# Designing a minibinder for an H2TH DNA glycosylase domain

The target is a DNA glycosylase/AP lyase H2TH DNA-binding domain-containing protein from Bacillota, and the sequence used may be just one domain of it. The site is mostly helical, with aromatic and small polar side chains bordered by charged ones.

Target sequence: MLDKARSKIDPLSDKFDFEYFKSLYSEEEKKISIKEFLATKQRIPGLGNGVLQDILFIAKIHPRRKMGTLSKEEFFALYTCVKNTLKEMTDKGGRDTEKDLFGNNGGYCTKLSAKTINDPCKVCEGNIIKEAYMGGNIYYCPNCQKK

Starting binder: SNKIYEKFNPKFKGDYRALAKAMVLLYDNQGKDEKSRPDALKKVVKIFKDNGVEITKEDIKAIKEYLRQ

The two are predicted to dock like this:
Amino acid sequence: MLDKARSKIDPLSDKFDFEYFKSLYSEEEKKISIKEFLATKQRIPGLGNGVLQDILFIAKIHPRRKMGTLSKEEFFALYTCVKNTLKEMTDKGGRDTEKDLFGNNGGYCTKLSAKTINDPCKVCEGNIIKEAYMGGNIYYCPNCQKK
Amino acid sequence: SNKIYEKFNPKFKGDYRALAKAMVLLYDNQGKDEKSRPDALKKVVKIFKDNGVEITKEDIKAIKEYLRQ
């Protein structure tokens, strides 16, 4: 009947609860990075490379961090950050790095992006790192985001 | 969905680790005998209070009910 390939739940839906989020994680995900977990296999519809940067900054988790090293608290915090950040981005009409059909930037002020790479970290005032990883750029604070 | 999570998530802004600690305590202690886990309620309430979150009598009742299930 239903299997692993069944429909994916929209993260803004009430059906995307913590039990559903846990169901996306199994033994085969232990050794993949958190970026790979969030941004591949359409596990979380609408969560692409530009969105995950701020999620991981707020959760204080490095994008190269392996999923199996997350504590229970870190995993729950990640779930909360996924839901809350996607809702805020949607409510504000998208990220300030995106344009709509009329050329208007979204109202969500990105914390980690090409727009902010030269700004000090908003938490520790250290330098933000930009590097290529998995076919796109990642941005992170090495002081705040635990590897 | 978890009613305790839905009520208190909006009250934690920016840093969700305190909320996560509280919710893990609730998950780890749900359905346990009150004798074996008498401190779970106290710990959750302390986390919320330490983070400036007001706890009503109705909230305490809801947390107790969750732990009982």

Every statement about binding here, like every structure, comes from computation rather than experiment. Each variant edits the running best, which is initially the starting binder.

## 1. Y5→V/Y27→L

Binder Y5, in helix 1, lies against target F76, Y79 and T80 and hydrogen-bonds to T80. Binder Y27, in helix 2, meets target F18 and F76. What happens when both become aliphatic?

Computed binding goes down sharply, and the binder cannot be placed reliably. Lost aromatic surface may be responsible, but the paired edits cannot be judged separately.

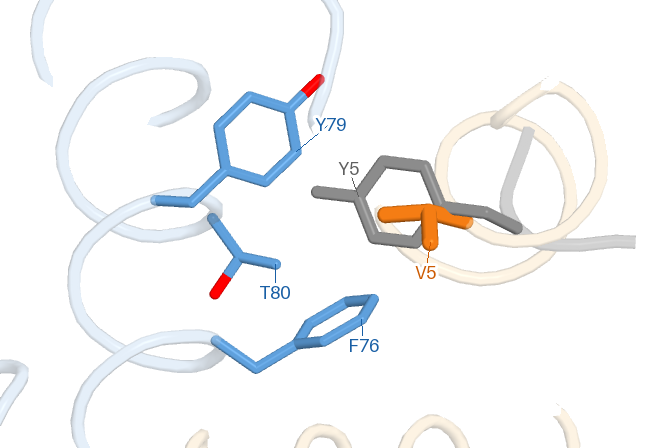
Y5→V near target F76, Y79 and T80, with the old side chain gray, the new one orange and target residues blue. Dashes in these pictures mark polar contacts in a single prediction; the discussion ignores those that don't recur across predictions.

## 2. V24→R

Binder V24, in helix 2, rests against target K72 and E73. How does arginine fare between these charged neighbors?

It is strongly disfavored by the calculation, which finds no dependable binding arrangement. Valine probably fits against the hydrocarbon portions of those side chains, where a long, charged replacement is hard to accommodate.

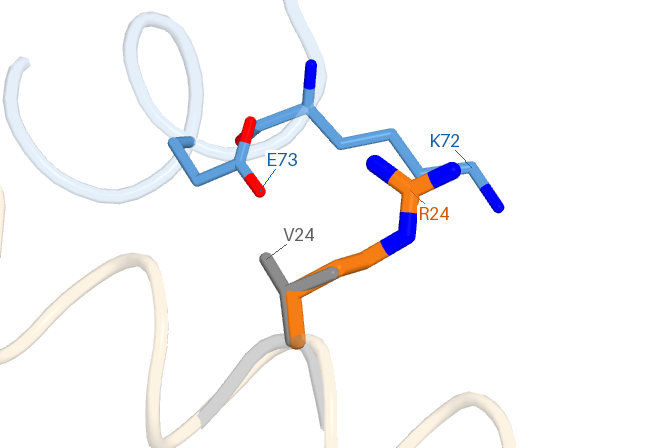
V24→R, overlaid on the earlier design's pose, with target K72 and E73.

## 3. Y27→E

What follows when glutamate replaces binder Y27, the ring that touches target F18 and F76?

The variant underperforms in silico. Binder E27 loses contact with the phenylalanines and sits near target E19, so lost nonpolar packing and repulsion between negative charges probably both contribute.

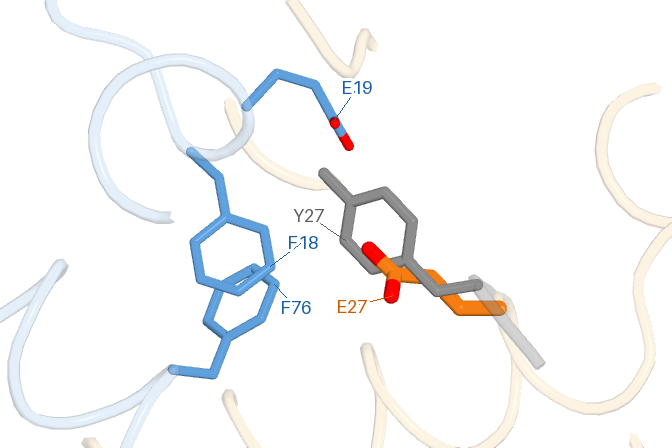
Y27→E with target F18, E19 and F76.

## 4. S1→D

Binder S1, in the N-terminal loop, only grazes target D17. Does an aspartate here change anything?

The edit is predicted to be deleterious. Binder D1 also just brushes target D17. Bringing like charges together may be unfavorable, though so light a contact is an uncertain explanation.

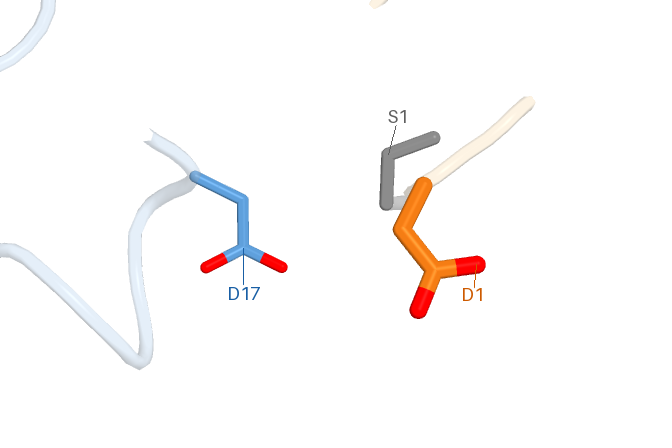
S1→D beside target D17.

## 5. Y27→A

Alanine is small, uncharged and comfortable in helices. How does it do in place of binder Y27, against target F18 and F76?

Computed binding goes down. Binder A27 makes no persistent contact with the target, suggesting that this position needs enough side chain to reach the phenylalanines.

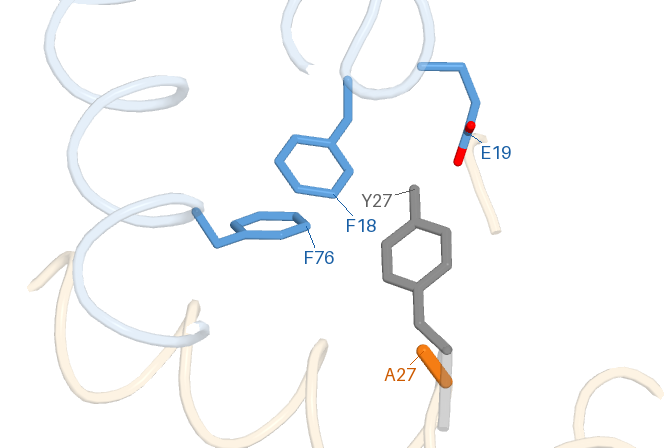
Y27→A with target F18, E19 and F76.

## 6. D15→Y/Y16→L

Binder loop residue D15 forms a salt bridge with target K60. Binder Y16, in helix 2, contacts target I58, T80 and C81 and hydrogen-bonds to N84. What do tyrosine at 15 and leucine at 16 bring?

The variant underperforms by a wide margin in silico, and its placement is uncertain. Tyrosine lacks the charge for the salt bridge, and leucine's side chain cannot hydrogen-bond. Either loss could matter.

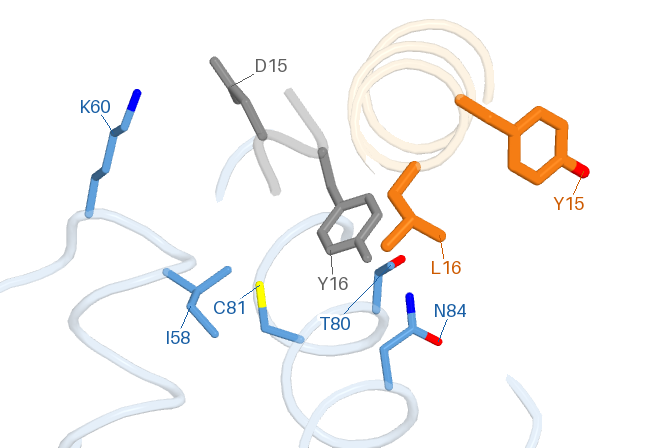
D15→Y/Y16→L, overlaid on the earlier design's pose, with target I58, K60, T80, C81 and N84.

## 7. N9→E/V24→I

Binder N9, in helix 1, hydrogen-bonds to target N84, while binder V24 touches target K72 and E73. What if the first gains length and charge and the second grows by a carbon?

The calculation strongly disfavors the pair and yields no trustworthy complex. A disturbed hydrogen bond or crowding around position 24 is plausible, but neither edit is isolated.

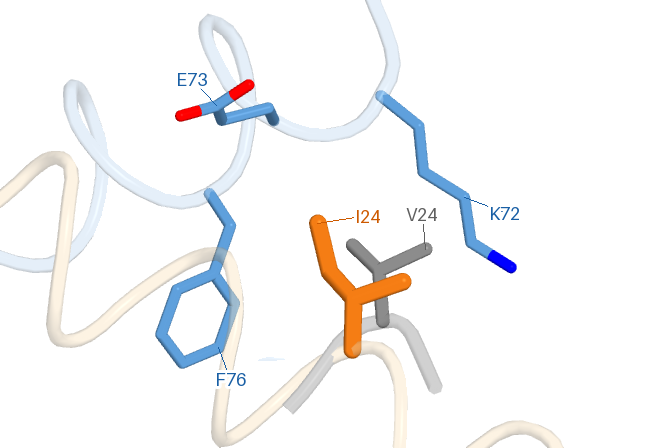
V24→I with target K72, E73 and F76.

## 8. Y5→E/Y27→I

Binder Y5 covers target F76, Y79 and T80, and binder Y27 meets target F18 and F76. How do glutamate and isoleucine perform in their respective places?

Computed binding falls steeply, with no well-defined docking. A carboxylate may suit the aromatic surface under position 5 poorly, although this result alone cannot separate the edits. The starting binder is still the running best.

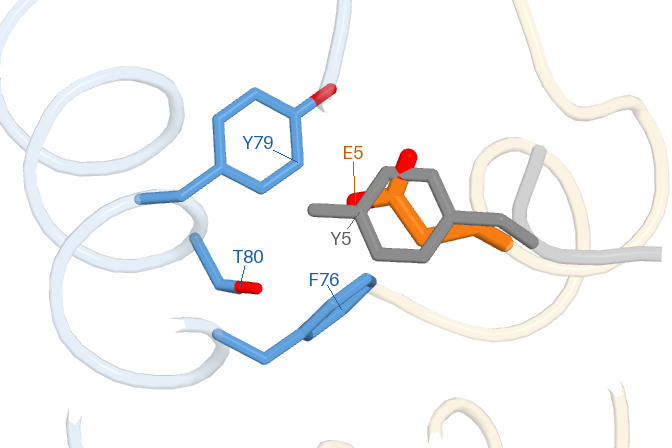
Y5→E with target F76, Y79 and T80.

## 9. Y27→I/D28→E

In helix 2, binder Y27 contacts target F18 and F76, and binder D28 forms a salt bridge with target K72. What comes of pairing isoleucine at 27 with a longer acid at 28?

The variant outperforms the running best in silico, and both edits are carried forward. Binder I27 still touches the phenylalanines, and E28 keeps the salt bridge, so position 27 apparently needs no ring. The fit may be better, but the unchanged partners do not reveal which edit helps.

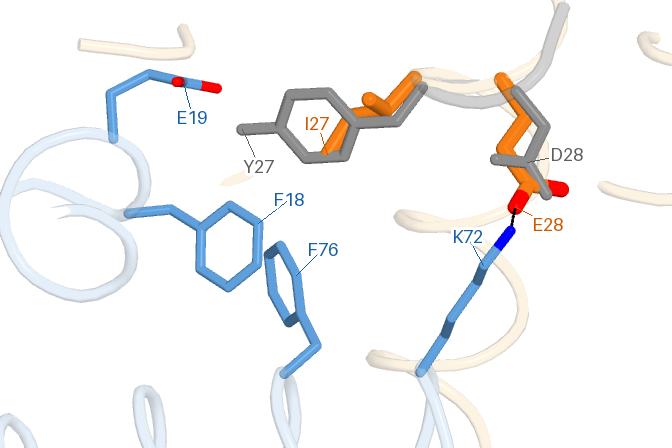
Y27→I/D28→E with target F18, E19, K72 and F76.

## 10. N9→T

Binder N9 hydrogen-bonds to target N84. What is the effect of threonine, another neutral polar residue?

It is predicted to be strongly deleterious. Binder T9 only skims target T80 and N84, and the hydrogen bond is gone. Threonine's hydroxyl sits closer to the backbone than asparagine's amide and probably cannot reproduce its geometry.

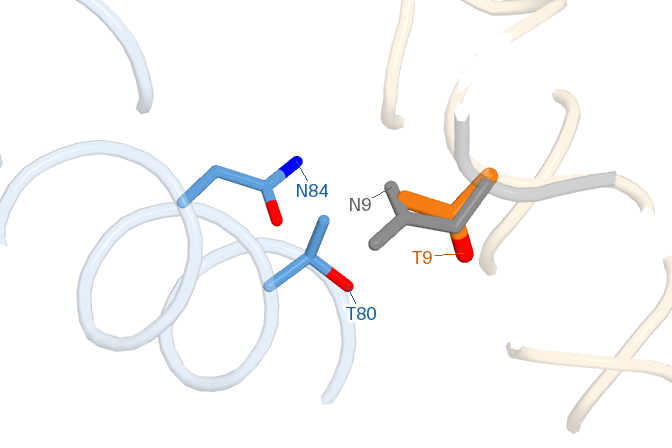
N9→T with target T80 and N84.

## 11. Y5→W/E28→Q

Binder Y5 lies on target F76, Y79 and T80, and binder E28 pairs with target K72. How does a larger ring at 5 combine with a neutral amide at 28?

Computed binding drops sharply, and the binder has no reliable position. Glutamine cannot form a salt bridge, and tryptophan changes the shape presented to the target. From this pair alone, either could be the cause.

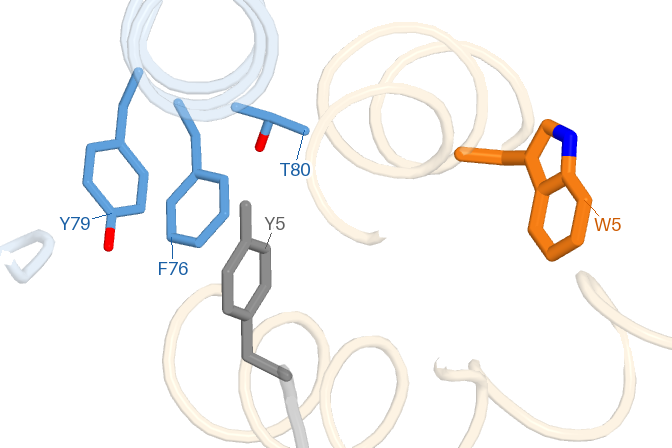
Y5→W, overlaid on the earlier design's pose, with target F76, Y79 and T80.

## 12. Y5→W

With binder E28 left in place, what happens when tryptophan replaces binder Y5 against target F76, Y79 and T80?

The edit is favored by the calculation and joins the running best. Binder W5 keeps those contacts, including a hydrogen bond to target T80, and also reaches target K83. The indole likely covers more surface while still offering a hydrogen-bond donor. The comparison also implicates E28→Q in the previous loss, at least alongside W5.

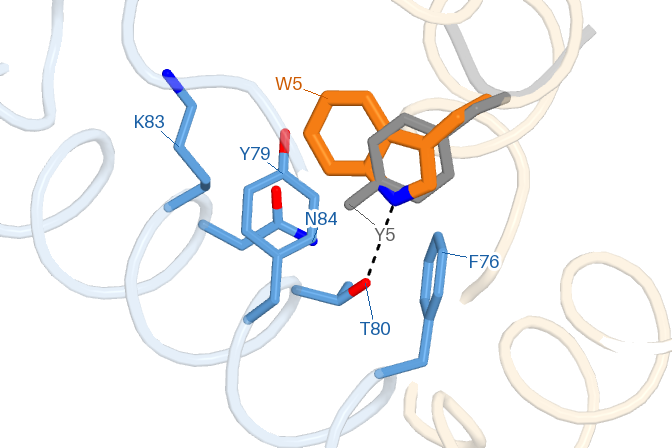
Y5→W with target F76, Y79, T80, K83 and N84.

## 13. N9→T/V24→K

Binder N9 hydrogen-bonds to target N84, and binder V24 sits against target K72 and E73. What results from threonine at 9 together with lysine at 24?

The variant underperforms heavily in silico, without a convincing bound arrangement. N9→T was already costly alone, so the lysine's share is unknown.

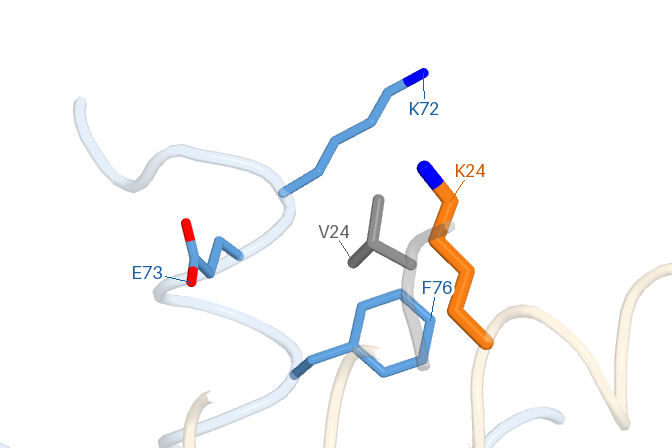
V24→K with target K72, E73 and F76.

## 14. M23→L/V24→A

Binder M23, in helix 2, leans on target F76, and binder V24 on target K72 and E73. What if both stay nonpolar but become shorter?

The pair is predicted to be highly deleterious, leaving the binder's placement unresolved. Branched leucine may fit the ring less well than flexible methionine, or alanine may leave a gap.

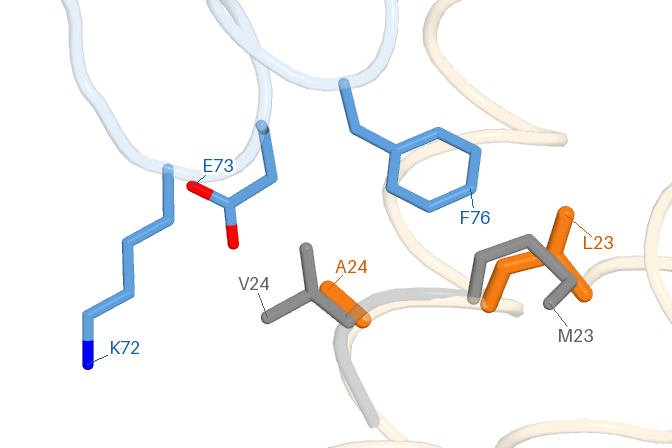
M23→L/V24→A, overlaid on the earlier design's pose, with target K72, E73 and F76.

## 15. L19→H

Binder L19, in helix 2, makes only glancing contact with target T80. How does histidine fare there?

Computed binding goes down a long way. Binder H19 lightly brushes target F76 and T80, which does not explain the loss. One possibility is that a polar ring disturbs the binder's own helix packing.

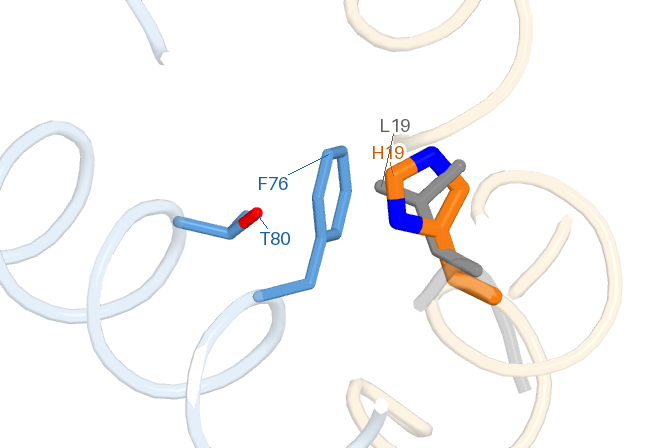
L19→H with target F76 and T80.

## 16. M23→W

Binder M23 contacts target F76. What happens when that ring is offered an aromatic partner, tryptophan?

The calculation strongly disfavors the edit, and no dependable complex emerges. The rigid indole is probably too bulky for a space that methionine can adapt to.

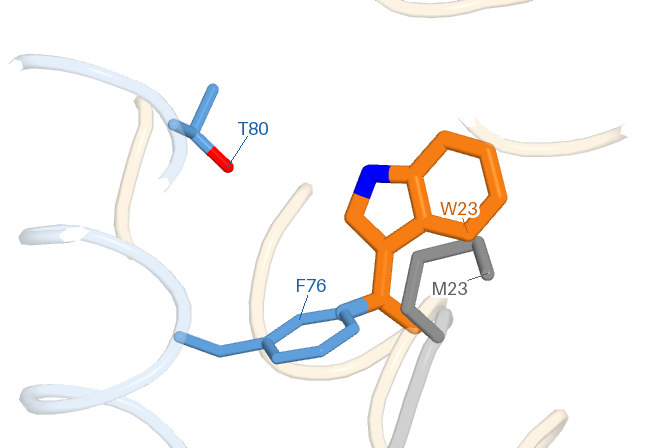
M23→W with target F76 and T80.

## 17. W5→I

Binder W5 spans target F76, Y79, T80 and K83 and hydrogen-bonds to T80. How does isoleucine compare?

It greatly underperforms in silico. Binder I5 retains only the contact with target F76, and a new hydrogen bond between binder S1 and target D17 does not compensate. Position 5 seems to need breadth and a polar group as well as hydrophobicity.

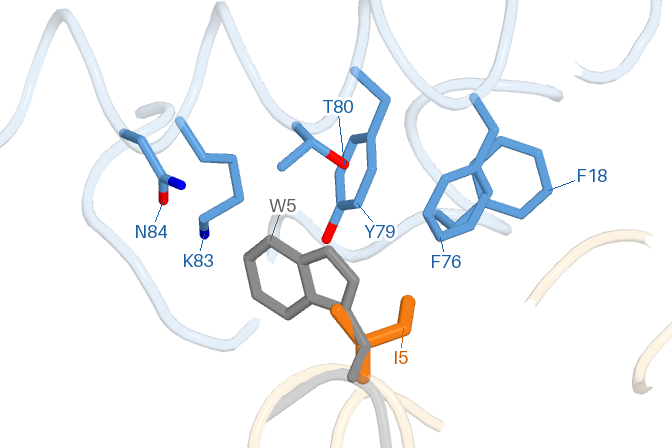
W5→I with target F18, F76, Y79, T80, K83 and N84.

## 18. R17→M

In the running best, binder R17 in helix 2 hydrogen-bonds to the backbone of target A59 and K60 and forms a salt bridge with target E74. What does methionine do in its place?

Computed binding goes up, and the edit is kept. Binder M17 gives up those polar interactions and settles against target E73 and E74. Arginine's bonds may scarcely repay the cost of shedding water, whereas methionine can lie along the glutamates' hydrocarbon stems.

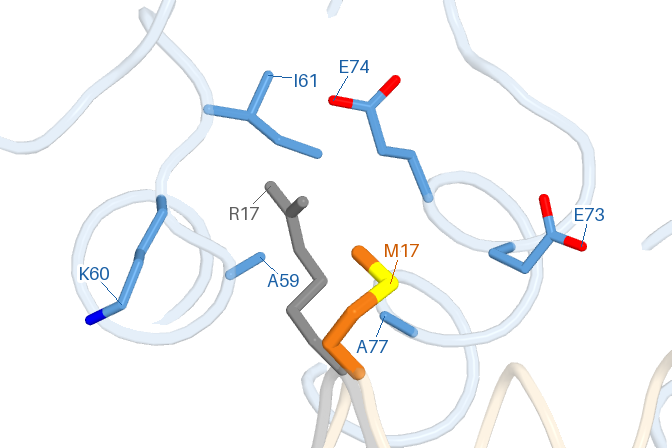
R17→M with target A59, K60, I61, E73, E74 and A77.

## The resulting design

The overall best carries Y5→W/R17→M/Y27→I/D28→E. It far outperforms the starting binder in silico, and its interface is predicted with confidence.

Final binder: SNKIWEKFNPKFKGDYMALAKAMVLLIENQGKDEKSRPDALKKVVKIFKDNGVEITKEDIKAIKEYLRQ

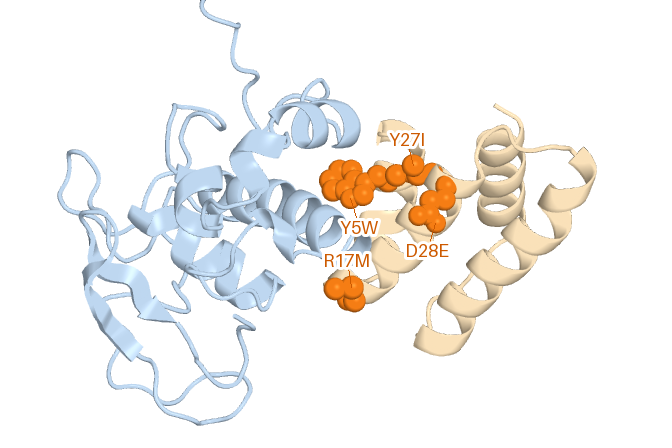
The whole final complex, with the target pale blue, the binder pale orange and side chains that differ from the start as orange spheres.

## What this target wants from a binder

On binder helix 1, the predictions favor a broad, hydrogen-bonding aromatic at position 5, with tryptophan the best tried against target F76, Y79, T80 and K83. They also favor asparagine at 9 to reach target N84. Binder Y16 hydrogen-bonds to that same residue, although its contribution is never isolated.

On helix 2, they favor moderately sized nonpolar side chains: methionine at 17 against target E73 and E74, leucine at 19, methionine at 23 against target F76, and valine at 24 against target K72 and E73. Position 27 appears to need enough nonpolar bulk to reach target F18 and F76, and position 28 an acid to pair with target K72. Isoleucine with glutamate is the best combination tried there.

The predictions disfavor aliphatic replacements at binder position 5, threonine at 9, histidine at 19, tryptophan at 23, arginine at 24 and alanine at 27. They also argue against acids at 1 and 27, near target D17 and E19, and against neutralizing position 28.